How does a small protein hold on to a surface that is partly oily and partly polar? The site on this target, a bacterial DNA-binding response regulator, spans helices, a strand and loops, mixing aromatic rings with acidic side chains and backbone groups. Covering any of these displaces water, and the binder has to offer something suitable in exchange.

Target sequence: MRRIVVDMQNALFTDAIAAALRNFDSDFEVFESELPQKTAELCGDVRADVLIAEVTSCTPWTFEDRMKTRSELKKICRRCKIVLTVDENNEKNAADRVRRAKKDGLIDGFLYGSVSSAYLAAFIDTL

Starting design, a 65-residue minibinder: SYEKRLETMRELLAAADPHLRDELAALIDEFEASSDPDELRAIFARFVEVVAGFIFPGYNGEDNQ

A model of the two together, with the target as the first chain:
């Protein structure tokens, strides 16, 4: 079982992501994080393989908030890969910071909000 | 699984810009020609990388701003 934690400000995206992953492979087990402040704890509790987390301009989903989550993950769930999602059209500053984080090796990947569910599932499967 | 990866590759090929289709189709051909699990994973990852390069210009972190 590959364990995926999903932490989205927009809860409708959580349902769409879970459906895309489960449709792609029943080996995916998806856990929803309801409190961003407890996302790293949840990842540790379920031994998550991947965290998919939305970045927005709103606390507690900001880029800075997600870097704090990353720091916590390195302590309690080092194997957890980090994938950030961002609305490239309406959150251009956050998107720039996310792209730079990937370039610098701080995160393992990113996805724009406009990608298809097929692409999302395929990308997560490659990690 | 093999079948789900192949189905997804075909779906992404069908949705891709026409200019990508030859390159993506060639990767599907390579996938169908292989029986090695490690090779299959590598070909699938390569397919996803090609799609990413067209969806996200500069995806490999080249920041030109």
């Amino acid at each position: 079982m590959r364990r995926i934690v999903v932490d989205m400000q927009n809860a409708l995206f959580t349902d769409a992501i879970a459906a895309a992953l489960r449709n792609f492979d029943s080996d995916f087990e998806v856990f929803e994080s309801e409190l961003p402040q407890k996302t790293a704890e949840l990842c540790g509790d379920v031994r998550a393989d991947v965290l998919i987390a939305e970045v927005t301009s709103c606390t507690p989903w900001t880029f800075e908030d997600r870097m704090k989550t990353r720091s916590e993950l390195k302590k309690i769930c080092r194997r957890c890969k980090i994938v950030l999602t961002v609305d490239e059209n309406n959150e251009k500053n956050a998107a720039d910071r996310v792209r730079r984080a990937k370039k610098d090796g701080l995160i393992d990947g990113f996805l724009y909000g406009s990608v298809s569910s097929a692409y999302l599932a395929a990308f997560i499967d490659t990690l | 699984s093999y079948e789900k990866r192949l189905e997804t590759m075909r779906e992404l090929l069908a949705a891709a810009d026409p200019h990508l289709r030859d390159e993506l189709a060639a990767l599907i051909d390579e996938f169908e020609a292989s029986s090695d699990p490690d090779e299959l994973r590598a070909i699938f990852a390569r397919f996803v990388e090609v799609v990413a390069g067209f969806i996200f210009p500069g995806y490999n972190g080249e920041d030109n701003q």

Every structure and outcome here is a computed prediction, and none was measured in a laboratory. Each mutant is made from the best design so far and compared with it.

## Mutant 1: position 48

Problem: Val48, in the binder's third helix, nestles among the target's Tyr119, Ala122, Phe123 and Thr126. What happens with arginine in place of Val48?

Solution: Predicted binding is far weaker, and valine stays. The mutant cannot be placed on the target with confidence. A long, charged side chain probably fits poorly in this close, mostly nonpolar space.

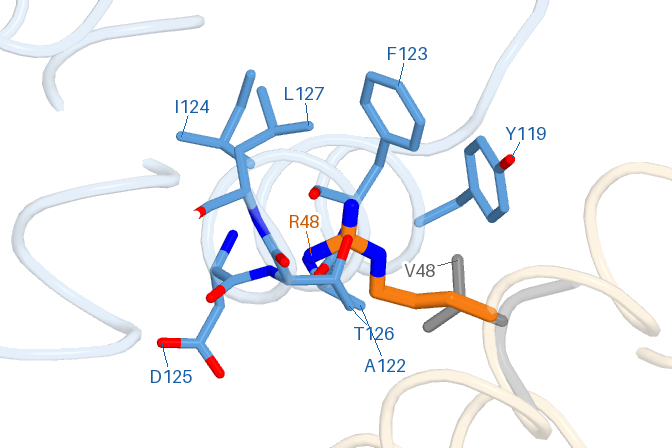
Arginine (orange) in place of Val48 (gray), overlaid on the earlier pose, with target residues in blue, including Tyr119, Ala122, Phe123 and Thr126. The close-ups each come from a single predicted structure, whose polar contacts are dashed; the text goes by what most predictions agree on, which may be fewer bonds.

## Mutant 2: position 5

Problem: Arg5, in the binder's first helix, forms a salt bridge with the target's Asp125. How does asparagine in place of Arg5 fare?

Solution: The replacement greatly reduces predicted binding and is dropped. No reliable bound arrangement emerges. Asparagine is short and neutral, so loss of the charge pair is the likely cause.

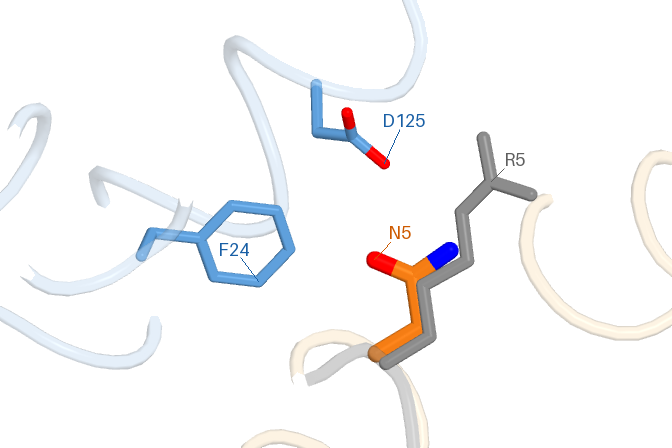
Asparagine in place of Arg5, overlaid on the earlier pose, with target Phe24 and Asp125.

## Mutant 3: position 63

Problem: Asp63, in the binder's tail loop, only grazes the target's Lys103. What does glutamate in place of Asp63 do?

Solution: Predicted binding is essentially unchanged, so aspartate remains. Glutamate brushes the same lysine, while binder Leu12 loses contact with target Ala118. Keeping the charge at a marginal contact presumably alters little.

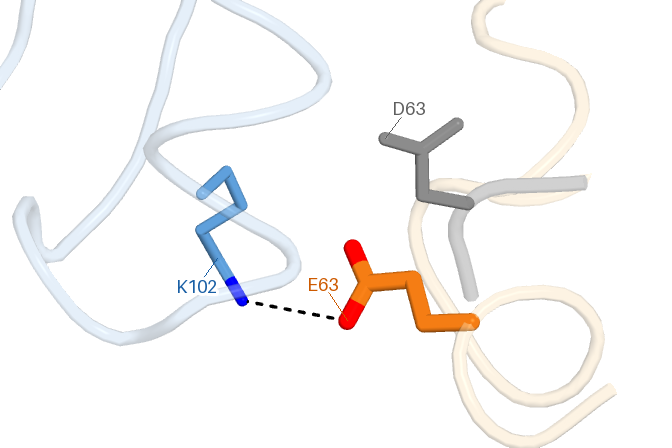
Glutamate in place of Asp63, with the earlier binder overlaid on the new pose and target Lys102 drawn.

## Mutant 4: position 56

Problem: Phe56, in the loop after the binder's third helix, lies against the target's Phe110, Tyr112, Val115 and Tyr119. What follows from asparagine in place of Phe56?

Solution: Predicted binding is improved, and this becomes the best design so far. Asn56 still touches target Phe110 and hydrogen-bonds to the backbone of Phe110 and Tyr112. The backbone of binder Pro57 also bonds to Tyr112. Binder Ala52 and Ile55 gain contact with target Tyr119 and Val115, respectively, while binder Val48 leaves Tyr119. An amide can both donate and accept hydrogen bonds, so it probably satisfies strand backbone groups that a phenyl ring could only cover.

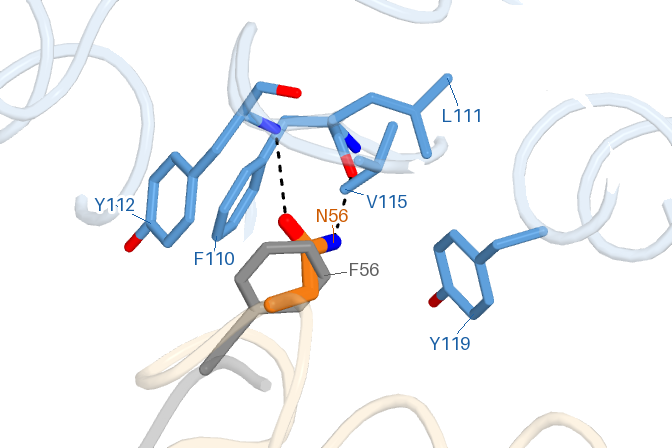
Asparagine in place of Phe56, with target Phe110, Leu111, Tyr112, Val115 and Tyr119.

## Mutant 5: position 59

Problem: The binder's loop residue Tyr59 rests on the target's Lys102, Gly109, Phe110 and Phe123. What is the effect of alanine in place of Tyr59?

Solution: Predicted binding holds about level, and tyrosine is retained. Ala59 touches only target Phe110, but binder Asn56 gains contact with target Val115 and Tyr119. Either the ring contributes little or the new packing compensates.

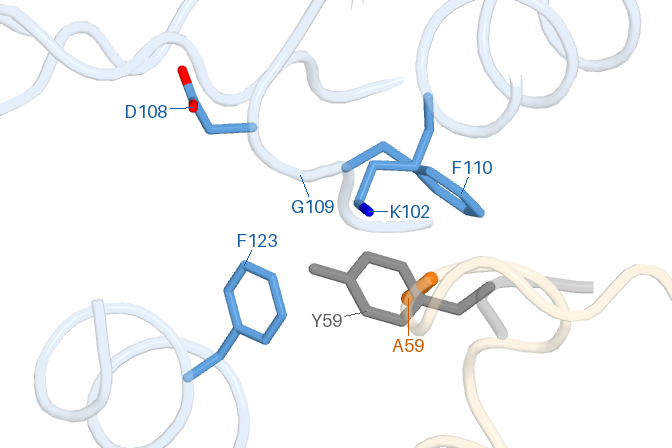
Alanine in place of Tyr59, with target Lys102, Gly109, Phe110 and Phe123.

## Mutant 6: position 64

Problem: Asn64, in the binder's tail, has no lasting contact with the target. How does aspartate in place of Asn64 compare?

Solution: There is no real change in predicted binding, and Asn64 stays. Aspartate finds no partner either, although the backbone of binder Ser1 gains a hydrogen bond to target Asp25. The added charge is probably too distant to matter.

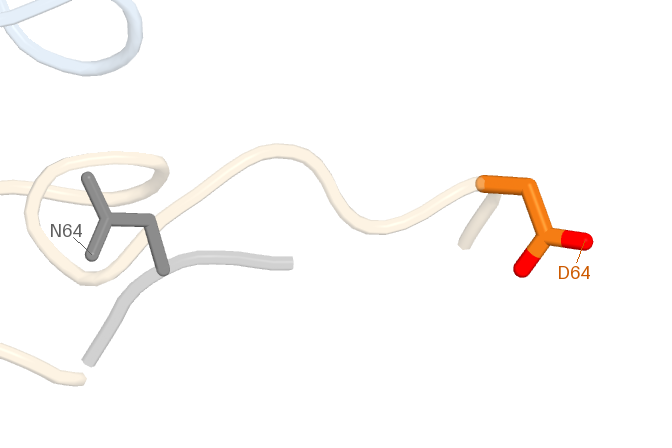
Aspartate in place of Asn64, with the earlier binder overlaid on the new pose and no target residue near enough to draw.

## Mutant 7: position 8

Problem: Thr8, in the binder's first helix, sits against the target's Phe24 and Ala118. What comes of tryptophan in place of Thr8?

Solution: Predicted binding is sharply reduced, so threonine is kept. The modelled complex is too uncertain to read contacts from. The likely trouble is size, since a bulky indole must fit where a small side chain already meets the target.

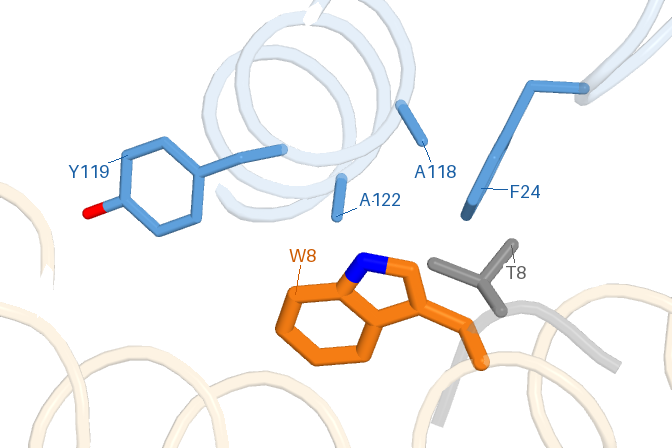
Tryptophan in place of Thr8, with target Phe24, Ala118, Tyr119 and Ala122.

## Mutant 8: position 1

Problem: Ser1, at the binder's very start, lightly brushes the target's Asp25. What happens with arginine in place of Ser1?

Solution: The mutant leaves predicted binding much as it was and is set aside. Arg1 makes no persistent contact. Binder Arg5 gains contact with target Phe24 and a salt bridge to Asp25, but also approaches the target's positively charged Arg2, so attraction and repulsion may cancel.

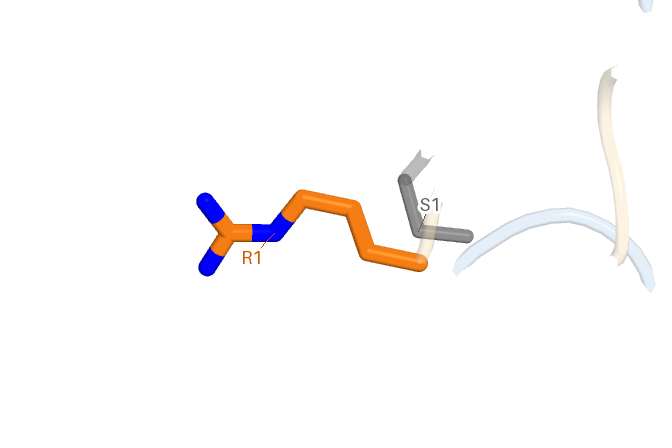
Arginine in place of Ser1, with no target residue near enough to draw.

## Mutant 9: position 12

Problem: Leu12, in the binder's first helix, leans on the target's Tyr119. How does tyrosine in place of Leu12 fare?

Solution: Predicted binding is much weaker, and leucine remains. Tyr12 keeps that contact and hydrogen-bonds to target Ser116, and binder Val48 regains Tyr119. However, binder Thr8 loses target Phe24 and Ala118, and binder Ala52 loses Tyr119. The larger ring may wedge the surfaces apart, costing more than the hydrogen bond returns.

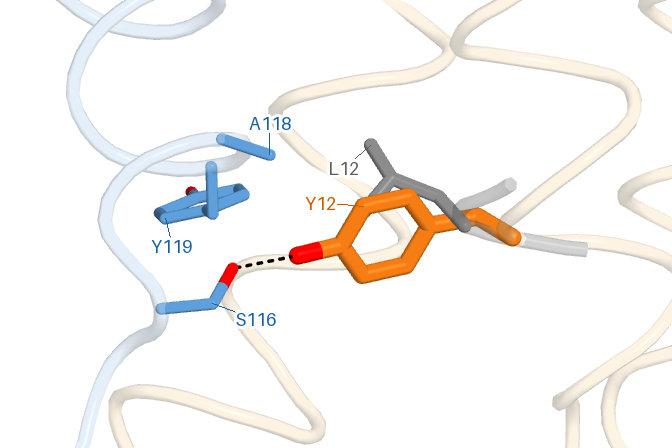
Tyrosine in place of Leu12, with target Ser116, Ala118 and Tyr119.

## Mutant 10: position 4

Problem: Lys4, in the binder's first helix, lies along the target's Phe24. What does leucine in place of Lys4 do?

Solution: It reduces predicted binding, so lysine stays. Leucine touches the same ring, and the contacts do not explain the difference. In the starting design Lys4 hydrogen-bonds to the backbone of target Asn23, which hints that its polar tip is useful.

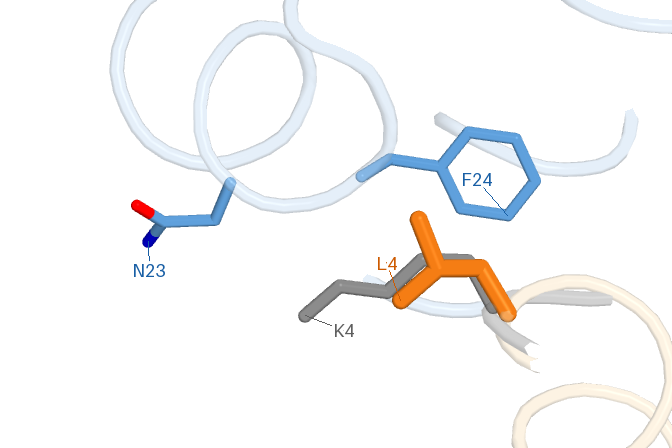
Leucine in place of Lys4, with target Asn23 and Phe24.

## Mutant 11: position 44

Problem: Phe44, in the binder's third helix, presses against the target's Phe24, Ala122, Asp125 and Thr126. What follows from asparagine in place of Phe44?

Solution: Predicted binding is greatly reduced, and phenylalanine is retained. Asn44 hydrogen-bonds to target Asp125 but keeps none of the ring's packing. Binder Arg5 now meets target Phe24 and Asp25, close to the target's like-charged Arg2, and binder Ala52 loses target Tyr119. This helical patch seems to need broad nonpolar cover, which a small amide cannot give.

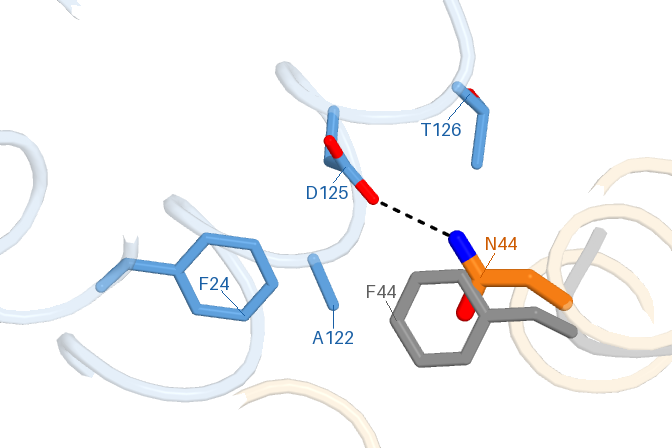
Asparagine in place of Phe44, with target Phe24, Ala122, Asp125 and Thr126.

## Mutant 12: position 5

Problem: In the best design so far, binder Arg5 still pairs with the target's Asp125. What about leucine in place of Arg5?

Solution: The result is far weaker predicted binding, so arginine stays. Leucine touches target Phe24 but cannot form the salt bridge. Since polar asparagine and nonpolar leucine both fare badly here, arginine's charge and reach are probably what count.

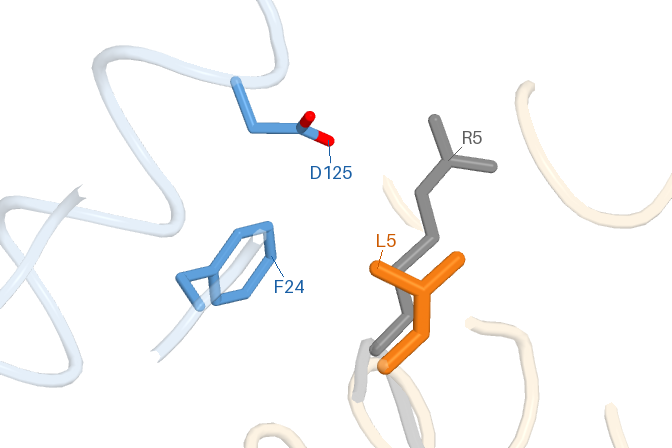
Leucine in place of Arg5, with target Phe24 and Asp125.

## Mutant 13: position 58

Problem: The binder's loop residue Gly58 just skims the target's Arg99 and Phe110. How does threonine in place of Gly58 compare?

Solution: Predicted binding is about the same, and glycine remains. Threonine makes equally faint contact, while binder Pro57 stops packing against target Tyr112 and binder Tyr59 leaves target Gly109 and Phe123. This outer packing appears to matter little.

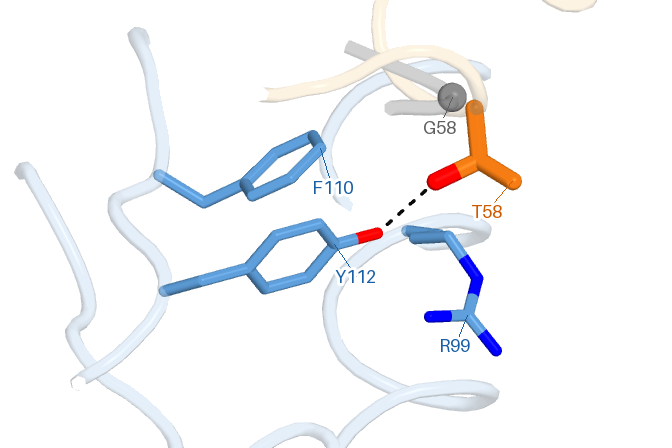
Threonine in place of Gly58, with target Arg99, Phe110 and Tyr112.

## Mutant 14: position 49

Problem: Glu49, in the binder's third helix, has no consistent partner on the target. What is the effect of alanine in place of Glu49?

Solution: With predicted binding practically unchanged, the replacement is not adopted. Alanine likewise makes no sustained contact. Both residues suit a helix, which may explain why either serves.

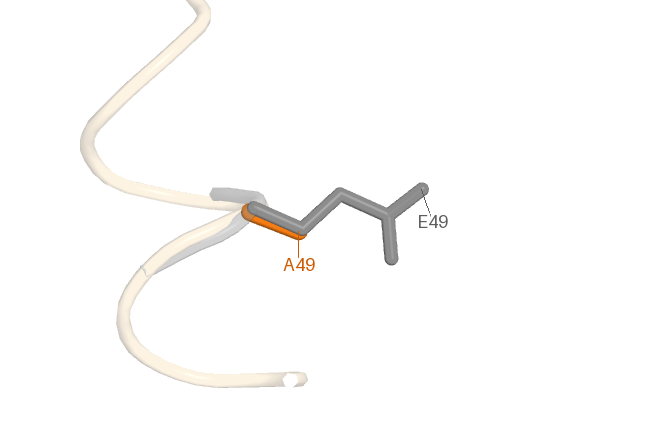
Alanine in place of Glu49, with no target residue near enough to draw.

## Mutant 15: position 55

Problem: Ile55, at the end of the binder's third helix, contacts the target's Val115 and Tyr119. What comes of glutamine in place of Ile55?

Solution: Predicted binding is stronger, and Gln55 is carried forward alongside Asn56. Glutamine keeps those contacts and adds a hydrogen bond to the backbone of target Ser116. Binder Asn56 now reaches Val115 and Tyr119 too, and binder Tyr59 bonds to the backbone of target Asp108. Glutamine's methylene groups probably preserve the packing while its amide serves the target's loop.

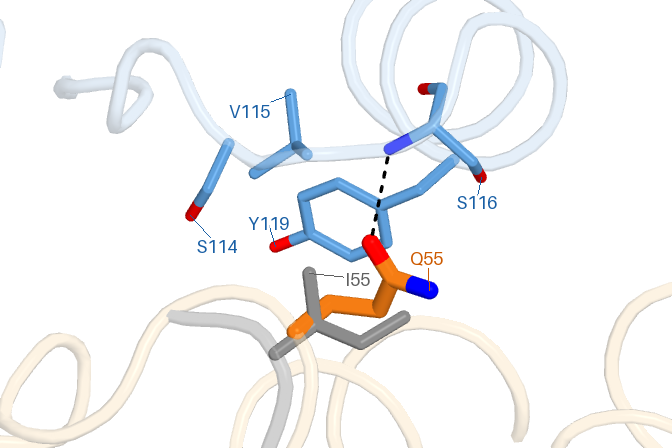
Glutamine in place of Ile55, with target Ser114, Val115, Ser116 and Tyr119.

## Mutant 16: position 51

Problem: Val51, in the binder's third helix, touches the target's Tyr119. What happens with alanine in place of Val51?

Solution: The replacement improves predicted binding and is kept. Ala51 still touches target Tyr119, while binder Ala52 no longer does, so the contacts offer no clear explanation. Alanine favors helices more than branched valine does, and may also ease crowding.

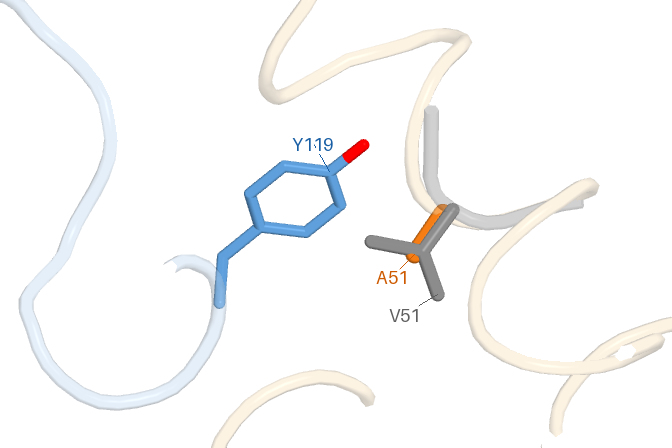
Alanine in place of Val51, with target Tyr119.

## The design and its target

The best design overall has alanine in place of Val51, glutamine in place of Ile55 and asparagine in place of Phe56. Its predicted binding is far stronger than the starting design's, and its interface is modelled with confidence.

Final sequence: SYEKRLETMRELLAAADPHLRDELAALIDEFEASSDPDELRAIFARFVEVAAGFQNPGYNGEDNQ

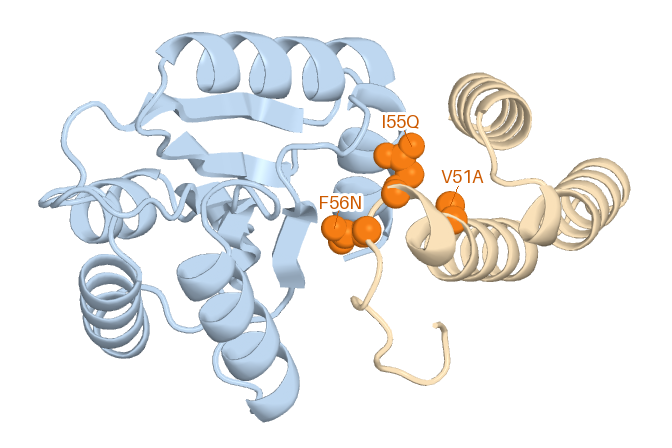
The final complex, with the target pale blue, the binder pale orange and side chains that differ from the start as orange spheres.

The predictions favor a closely fitted, largely nonpolar core, with binder Phe44, Val48, Leu12 and the small Thr8 covering the target's helices around Phe24, Ala118, Tyr119 and Ala122. Beside it they favor long, positive side chains: binder Arg5 for target Asp125, and binder Lys4 near target Asn23. Where the target offers backbone, at Phe110, Tyr112 and Ser116, they prefer amides at binder positions 55 and 56, with a small alanine nearby at 51.

The predictions argue against large rings at binder positions 8 and 12, a long charged residue at 48, a small polar one at 44, and removing the charge at 4 or 5. A new hydrogen bond appears worthwhile when the surrounding packing largely survives. The replacements tried at binder positions 1, 49, 58, 59, 63 and 64 make little predicted difference, so the core and the backbone-binding amides deserve attention first.